Changing a nanobody against a Spirochaetota M23 peptidase domain

The surface this nanobody covers is made mostly of strands, with aromatic and aliphatic side chains in the middle and charged ones nearby. It belongs to a peptidase M23 domain-containing protein from Spirochaetota. Every structure and binding effect here comes from computation, not measurement.

Target: MGGEPASTPAALLWPHPGKREALSGRITGALIYGQAGDRVLSVSTGLVVWVGPYRGFSRVVLIESENGYTYVYGGNEETLVAVGDRVRKGTQIGLLGRNAHQGIPQLYFLVYRDGVPVDPSQAPRS

Starting nanobody (113 residues): QVQLQESGGGLVQPGGSLRLSCAASGTGLKLYVMGWYRQAPGKERELVASIIMGIVPSYAESVEGRFTISRDNVKNTLYLQMNSLKPEDTAMYYCRDEVSGSWGQGTQVTVSS

Numbering runs sequentially along each chain, without an antibody scheme. At the start, the binder's CDR2 lies along target Y54 and reaches R55, F57 and Y112. CDR1 meets target W50, L62 and E64, and CDR3 also touches W50. Each candidate is made from and compared with the template, meaning the best design so far. All changes are in the binder.

1. V56I comes with G101D. In CDR2, V56 touches target F57 and makes a backbone hydrogen bond to Y54, while G101 in CDR3 has no lasting contact. The predicted effect is positive, and this becomes the template. I56 keeps those contacts and reaches target L110, and binder I51 gains a backbone bond to Y54. D101 makes no steady contact either, so the extra hydrophobic reach is the likelier cause, though the changes are not separated.

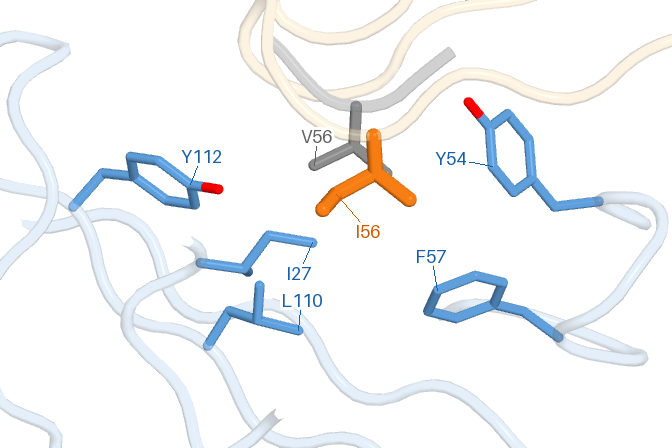
V56I near target I27, Y54, F57, L110 and Y112, with the old side chain gray, the new one orange and target residues blue. Each close-up shows one of several predicted models, with close polar atoms joined by dashes; some don't hold up in repeat predictions, and the text doesn't count them.

2. Y32W replaces a CDR1 tyrosine that rests against target V49, L62 and T70 and hydrogen bonds to target E64. The candidate is a poorer predicted binder. Tryptophan touches V49, L62 and E64 but loses the hydrogen bond and the T70 contact, suggesting that a larger ring cannot make up for a well-placed hydroxyl.

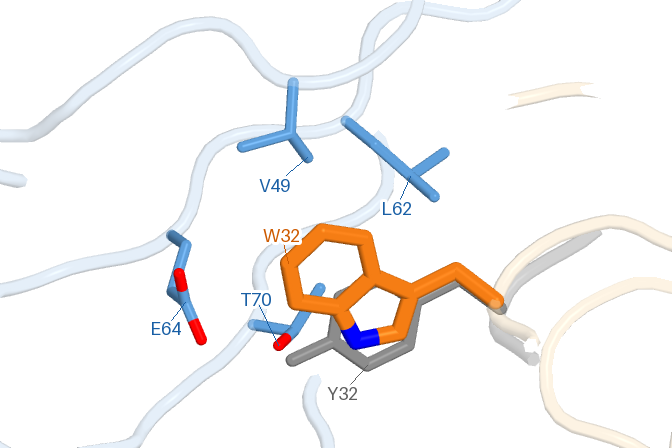
Y32W beside target V49, L62, E64 and T70.

3. I52W alters a CDR2 residue that contacts target Y54 and V60 and bonds to Y54 through its backbone. The predicted effect is strongly negative. No reliable binding arrangement emerges, perhaps because the rigid indole is too bulky for a position held so close to the target strand.

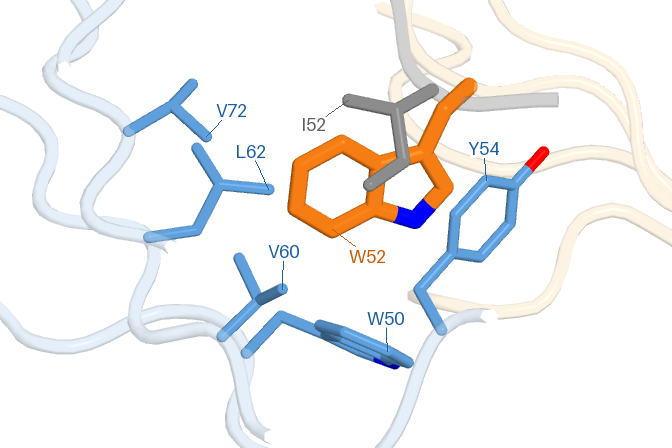
I52W with target W50, Y54, V60, L62 and V72.

4. V33D puts a carboxylate in CDR1 where valine leans on target W50. This is a much poorer predicted binder, and its placement on the target is uncertain. Burying a charge against an aromatic ring would cost hydration with little in return.

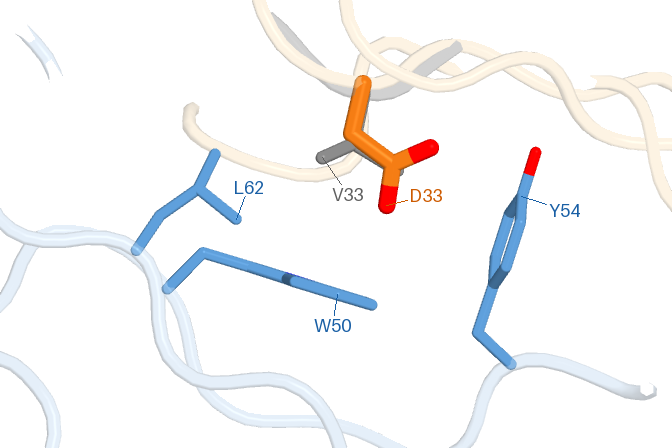
V33D, laid onto the template's pose, near target W50, Y54 and L62.

5. V33I lengthens that same valine next to target W50 by one carbon. The predicted effect is negative. Isoleucine keeps W50 and adds target L62, so the contacts alone do not explain the loss. The space may simply fit valine better.

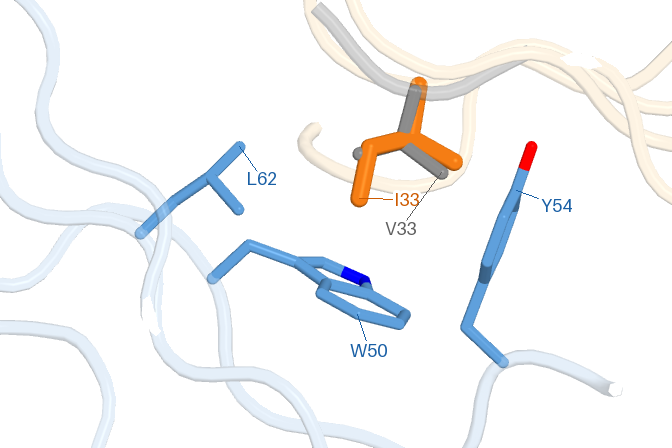
V33I against target W50, Y54 and L62.

6. I56P and S58P go into CDR2 together. I56 touches target F57 and L110 and bonds to Y54 through its backbone, while S58 touches Y54 and hydrogen bonds to the backbone of target R55. The result is a poorer predicted binder. P56 keeps only the backbone bond, and P58 touches Y54 and R55 without hydrogen bonding. Binder S50 and I51 lose their bonds to Y54, although binder I55 gains one. The prolines probably reshape the loop, but their separate effects are unknown.

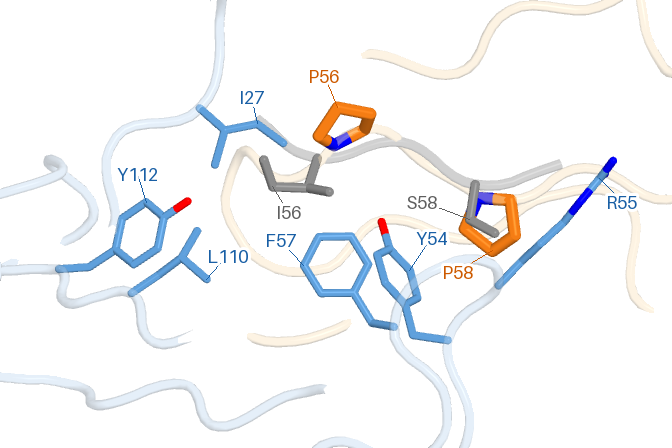
I56P and S58P among target I27, Y54, R55, F57, L110 and Y112.

7. M53G removes a CDR2 side chain that lies against target T70 and Y112. The predicted effect is roughly neutral, and the template stays. Glycine only grazes Y112, and the binder adopts a different pose. That shift may offset the lost packing, so methionine is not necessarily dispensable in the original pose.

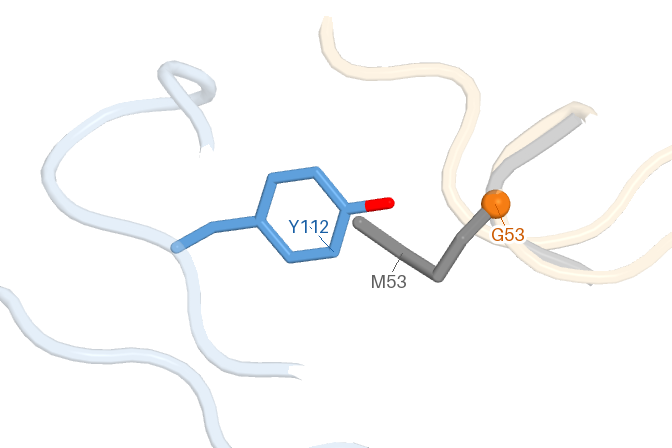
M53G near target Y112, with the template laid onto the new pose.

8. E98P replaces a CDR3 glutamate that rests on target W50. Here the predicted effect is negative. Proline hardly reaches the ring, and neighboring binder V99 loses it too, although binder I52 picks up target L62. A constrained backbone may draw CDR3 away from W50.

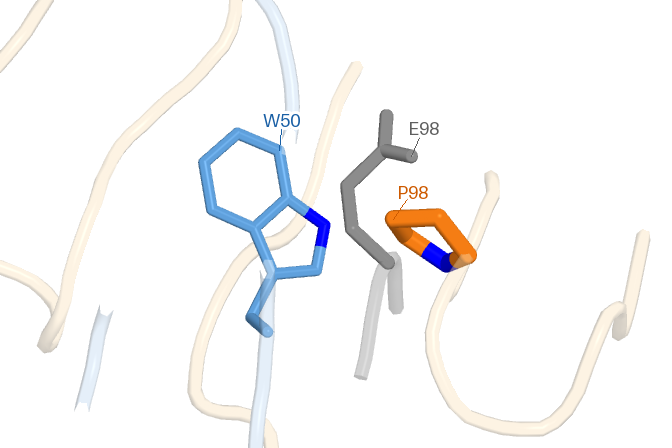
E98P next to target W50.

9. I52S is paired with S58T. I52 contacts target Y54 and V60, and S58 touches Y54 and bonds to the R55 backbone. The pair makes a far poorer predicted binder, with no dependable pose. Losing the hydrophobic side chain at 52 is a plausible cause, but threonine's added methyl could contribute.

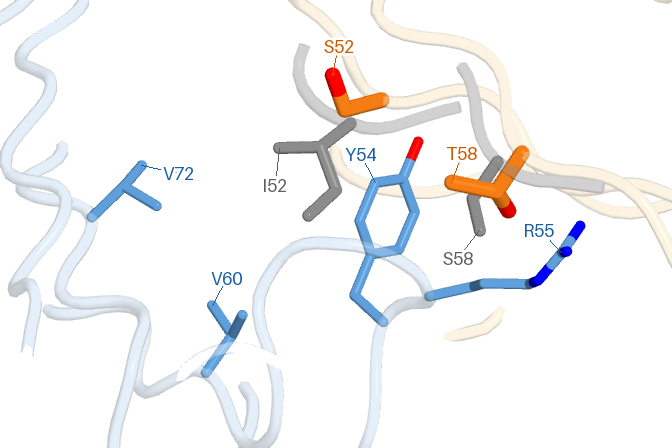
I52S and S58T with target Y54, R55, V60 and V72.

10. Y32G strips away the ring that touches target V49, L62 and T70, along with the hydroxyl that bonds to target E64. The predicted effect is negative. Only a faint contact with L62 remains. Taken with Y32W, this suggests the site rewards tyrosine's combination of packing and hydrogen bonding.

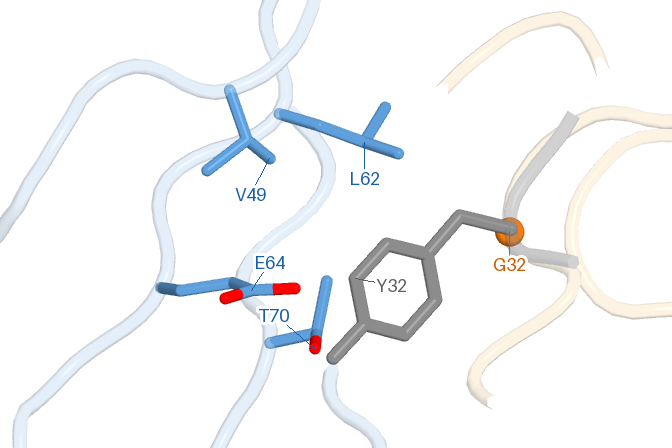
Y32G beside target V49, L62, E64 and T70.

11. I52L moves the branch point of the side chain that touches target Y54 and V60. This candidate is a much better predicted binder and becomes the template. Leucine keeps the packing and backbone bond with Y54 and trades V60 for target F57, while binder V33 gains Y54. Binder I56 loses target L110, and the salt bridge from binder framework E64 to target R55 drops out. Branching farther from the backbone seems to fit these aromatics better at no change in size.

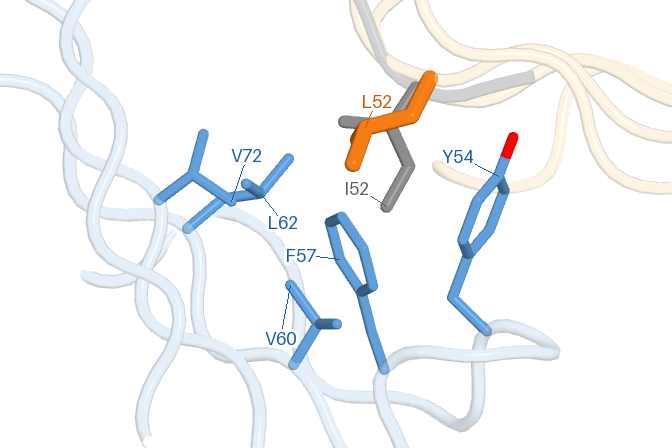
I52L among target Y54, F57, V60, L62 and V72.

12. K30N comes with I56S. In CDR1, K30 forms a salt bridge with target E64, and I56 now sits against target I27 and F57. The predicted effect is strongly negative. N30 has no stable contact, and S56 retains just the backbone bond to Y54. A charge pair and a hydrophobic contact disappear together, so either could account for the drop.

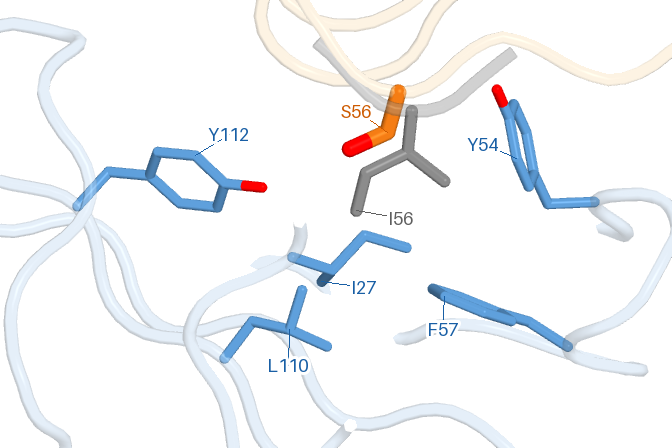
I56S near target I27, Y54, F57, L110 and Y112.

13. I51H alters a CDR2 residue whose link to the target is a backbone hydrogen bond with Y54. The outcome is a poorer predicted binder. Histidine loses that bond and only brushes Y54. The isoleucine side chain may help indirectly, by holding the binder's strand in place.

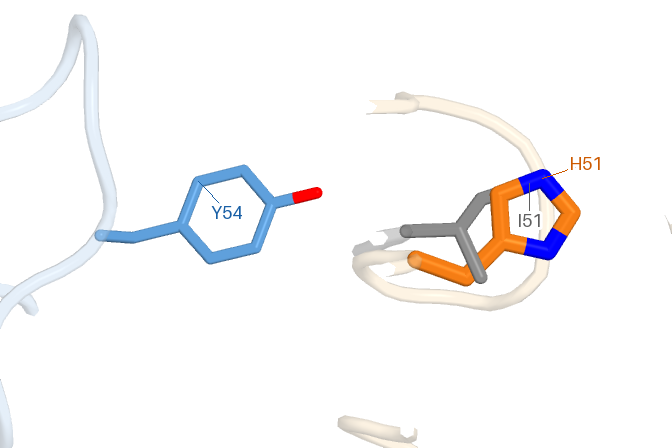
I51H alongside target Y54.

14. M53I swaps out the methionine, which in this template spans target T70, V72 and Y112. The predicted effect is large and negative. Isoleucine reaches only Y112, binder S50 stops packing against target Y54, and binder I55 loses target P117. A shorter, branched side chain apparently cannot follow methionine's path.

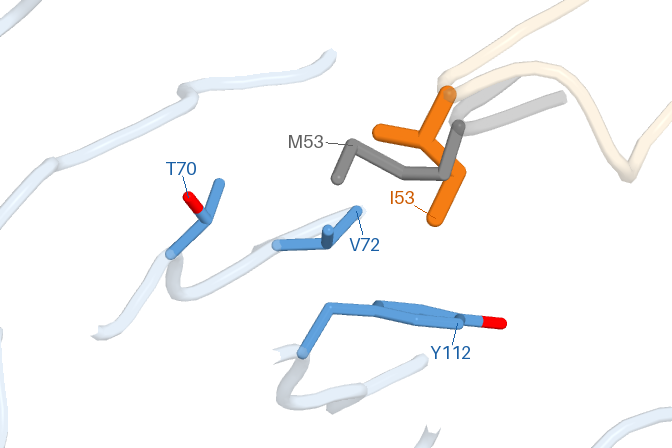
M53I with target T70, V72 and Y112.

15. V99E charges a CDR3 position where valine touches target W50. The candidate is a much poorer predicted binder. Glutamate only skims target V49 and W50. Binder Y32 loses a hydrogen bond to target T70, and binder L52 trades F57 for L62. The carboxylate probably suits this nonpolar spot badly and unsettles the other loops.

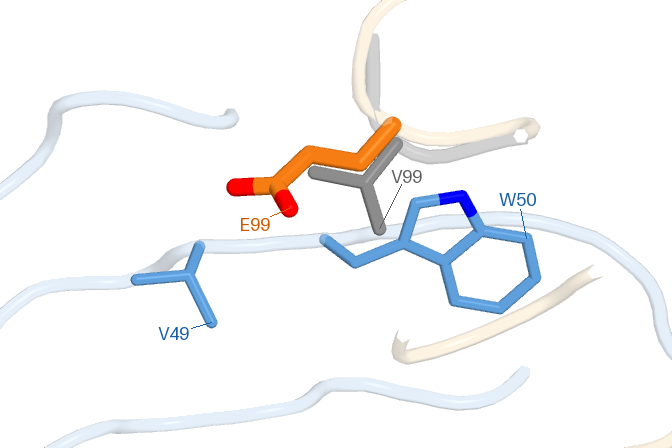
V99E near target V49 and W50.

16. M53Y puts a ring in place of the methionine lying across target T70, V72 and Y112. Its predicted effect is strongly negative. Tyrosine touches the same residues, but binder L52 loses target F57. The stiff ring may displace the loop, so that keeping the local contacts is not enough.

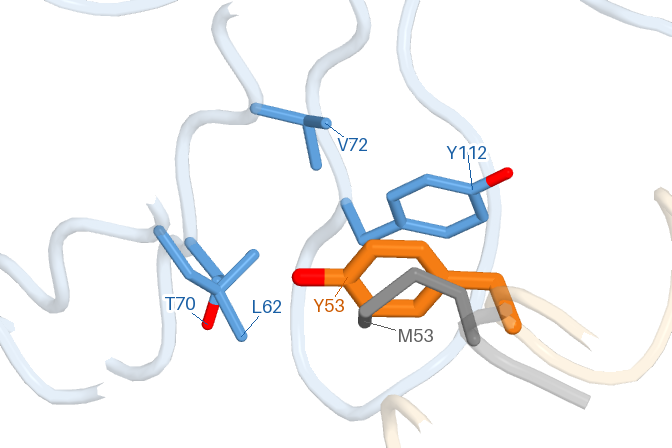
M53Y among target L62, T70, V72 and Y112.

17. M53G is combined with I56V, which restores the starting valine. M53 contacts target T70, V72 and Y112, and I56 contacts I27 and F57. Together they give a far poorer predicted binder. G53 only grazes Y112 and G115, V56 keeps just its backbone bond, and binder L52 loses F57. M53G was neutral on an earlier template, so the loss could reflect I56V, a greater need for methionine beside L52, or both.

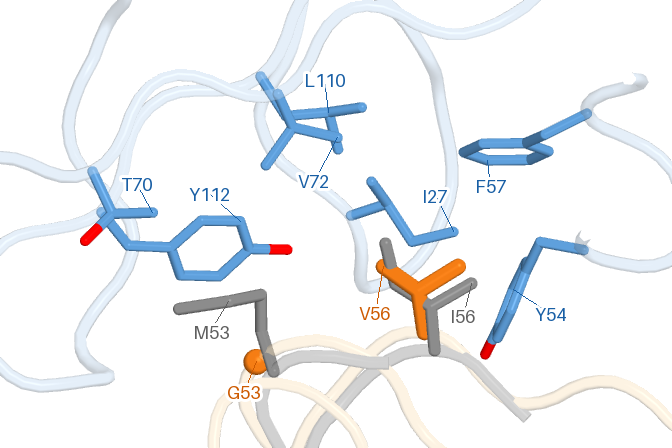
I56V and M53G with target I27, Y54, F57, T70, V72, L110 and Y112.

18. I55D places a carboxylate in CDR2 where isoleucine touches target Y112 and P117. The predicted effect is positive, and the change is kept. Aspartate gives up P117 but stays against Y112 and hydrogen bonds to it, while binder L52 gains target L62. The tyrosine hydroxyl likely gives this charge a polar partner that the nonpolar spots around W50 lack.

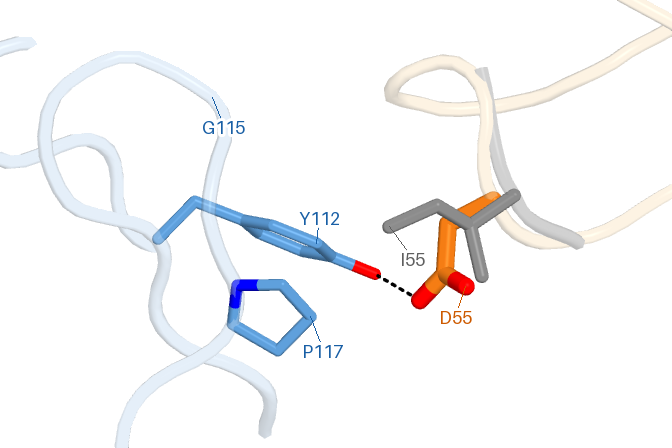
I55D beside target Y112, G115 and P117.

The best design overall is candidate 18, carrying I52L, I55D, I56I's parent change V56I, and G101D. It is a much better predicted binder than the start, with a confidently modelled interface that again includes the salt bridge from binder E64 to target R55.

Final nanobody: QVQLQESGGGLVQPGGSLRLSCAASGTGLKLYVMGWYRQAPGKERELVASILMGDIPSYAESVEGRFTISRDNVKNTLYLQMNSLKPEDTAMYYCRDEVSDSWGQGTQVTVSS

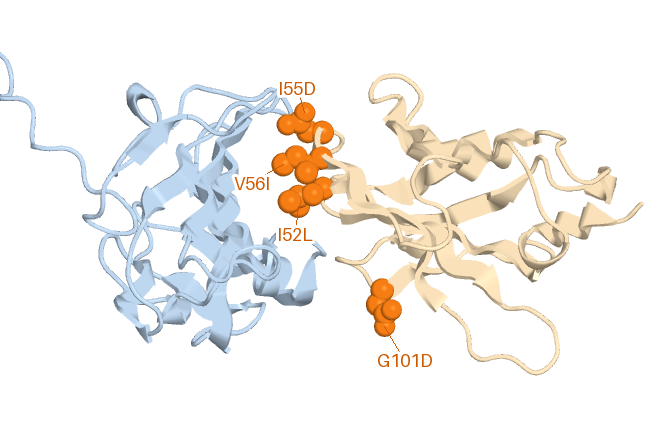
The whole final complex, with the target pale blue, the binder pale orange and side chains that differ from the start as orange spheres.

For this target, the predictions favor a CDR2 that keeps its backbone hydrogen bonds to target Y54 and R55 and presents closely fitted hydrophobic side chains. That means leucine at binder position 52 against target Y54, F57 and L62, flexible methionine at 53 across T70, V72 and Y112, and isoleucine at 51 to support the strand. Isoleucine at 56, against target I27 and F57, also looks useful, though it was only varied alongside other changes. At 55, they favor aspartate bonding to target Y112.

Outside CDR2, they favor binder Y32 bonding to target E64 and T70, and binder V33, E98 and V99 around target W50. The salt bridge from binder K30 to target E64 is sensible to keep, although its value is not isolated. What the predictions disfavor is extra bulk at binder positions 32, 33, 52 or 53, acidic residues at 33 or 99, prolines at the loop positions tried, and trimming several contacting side chains at once.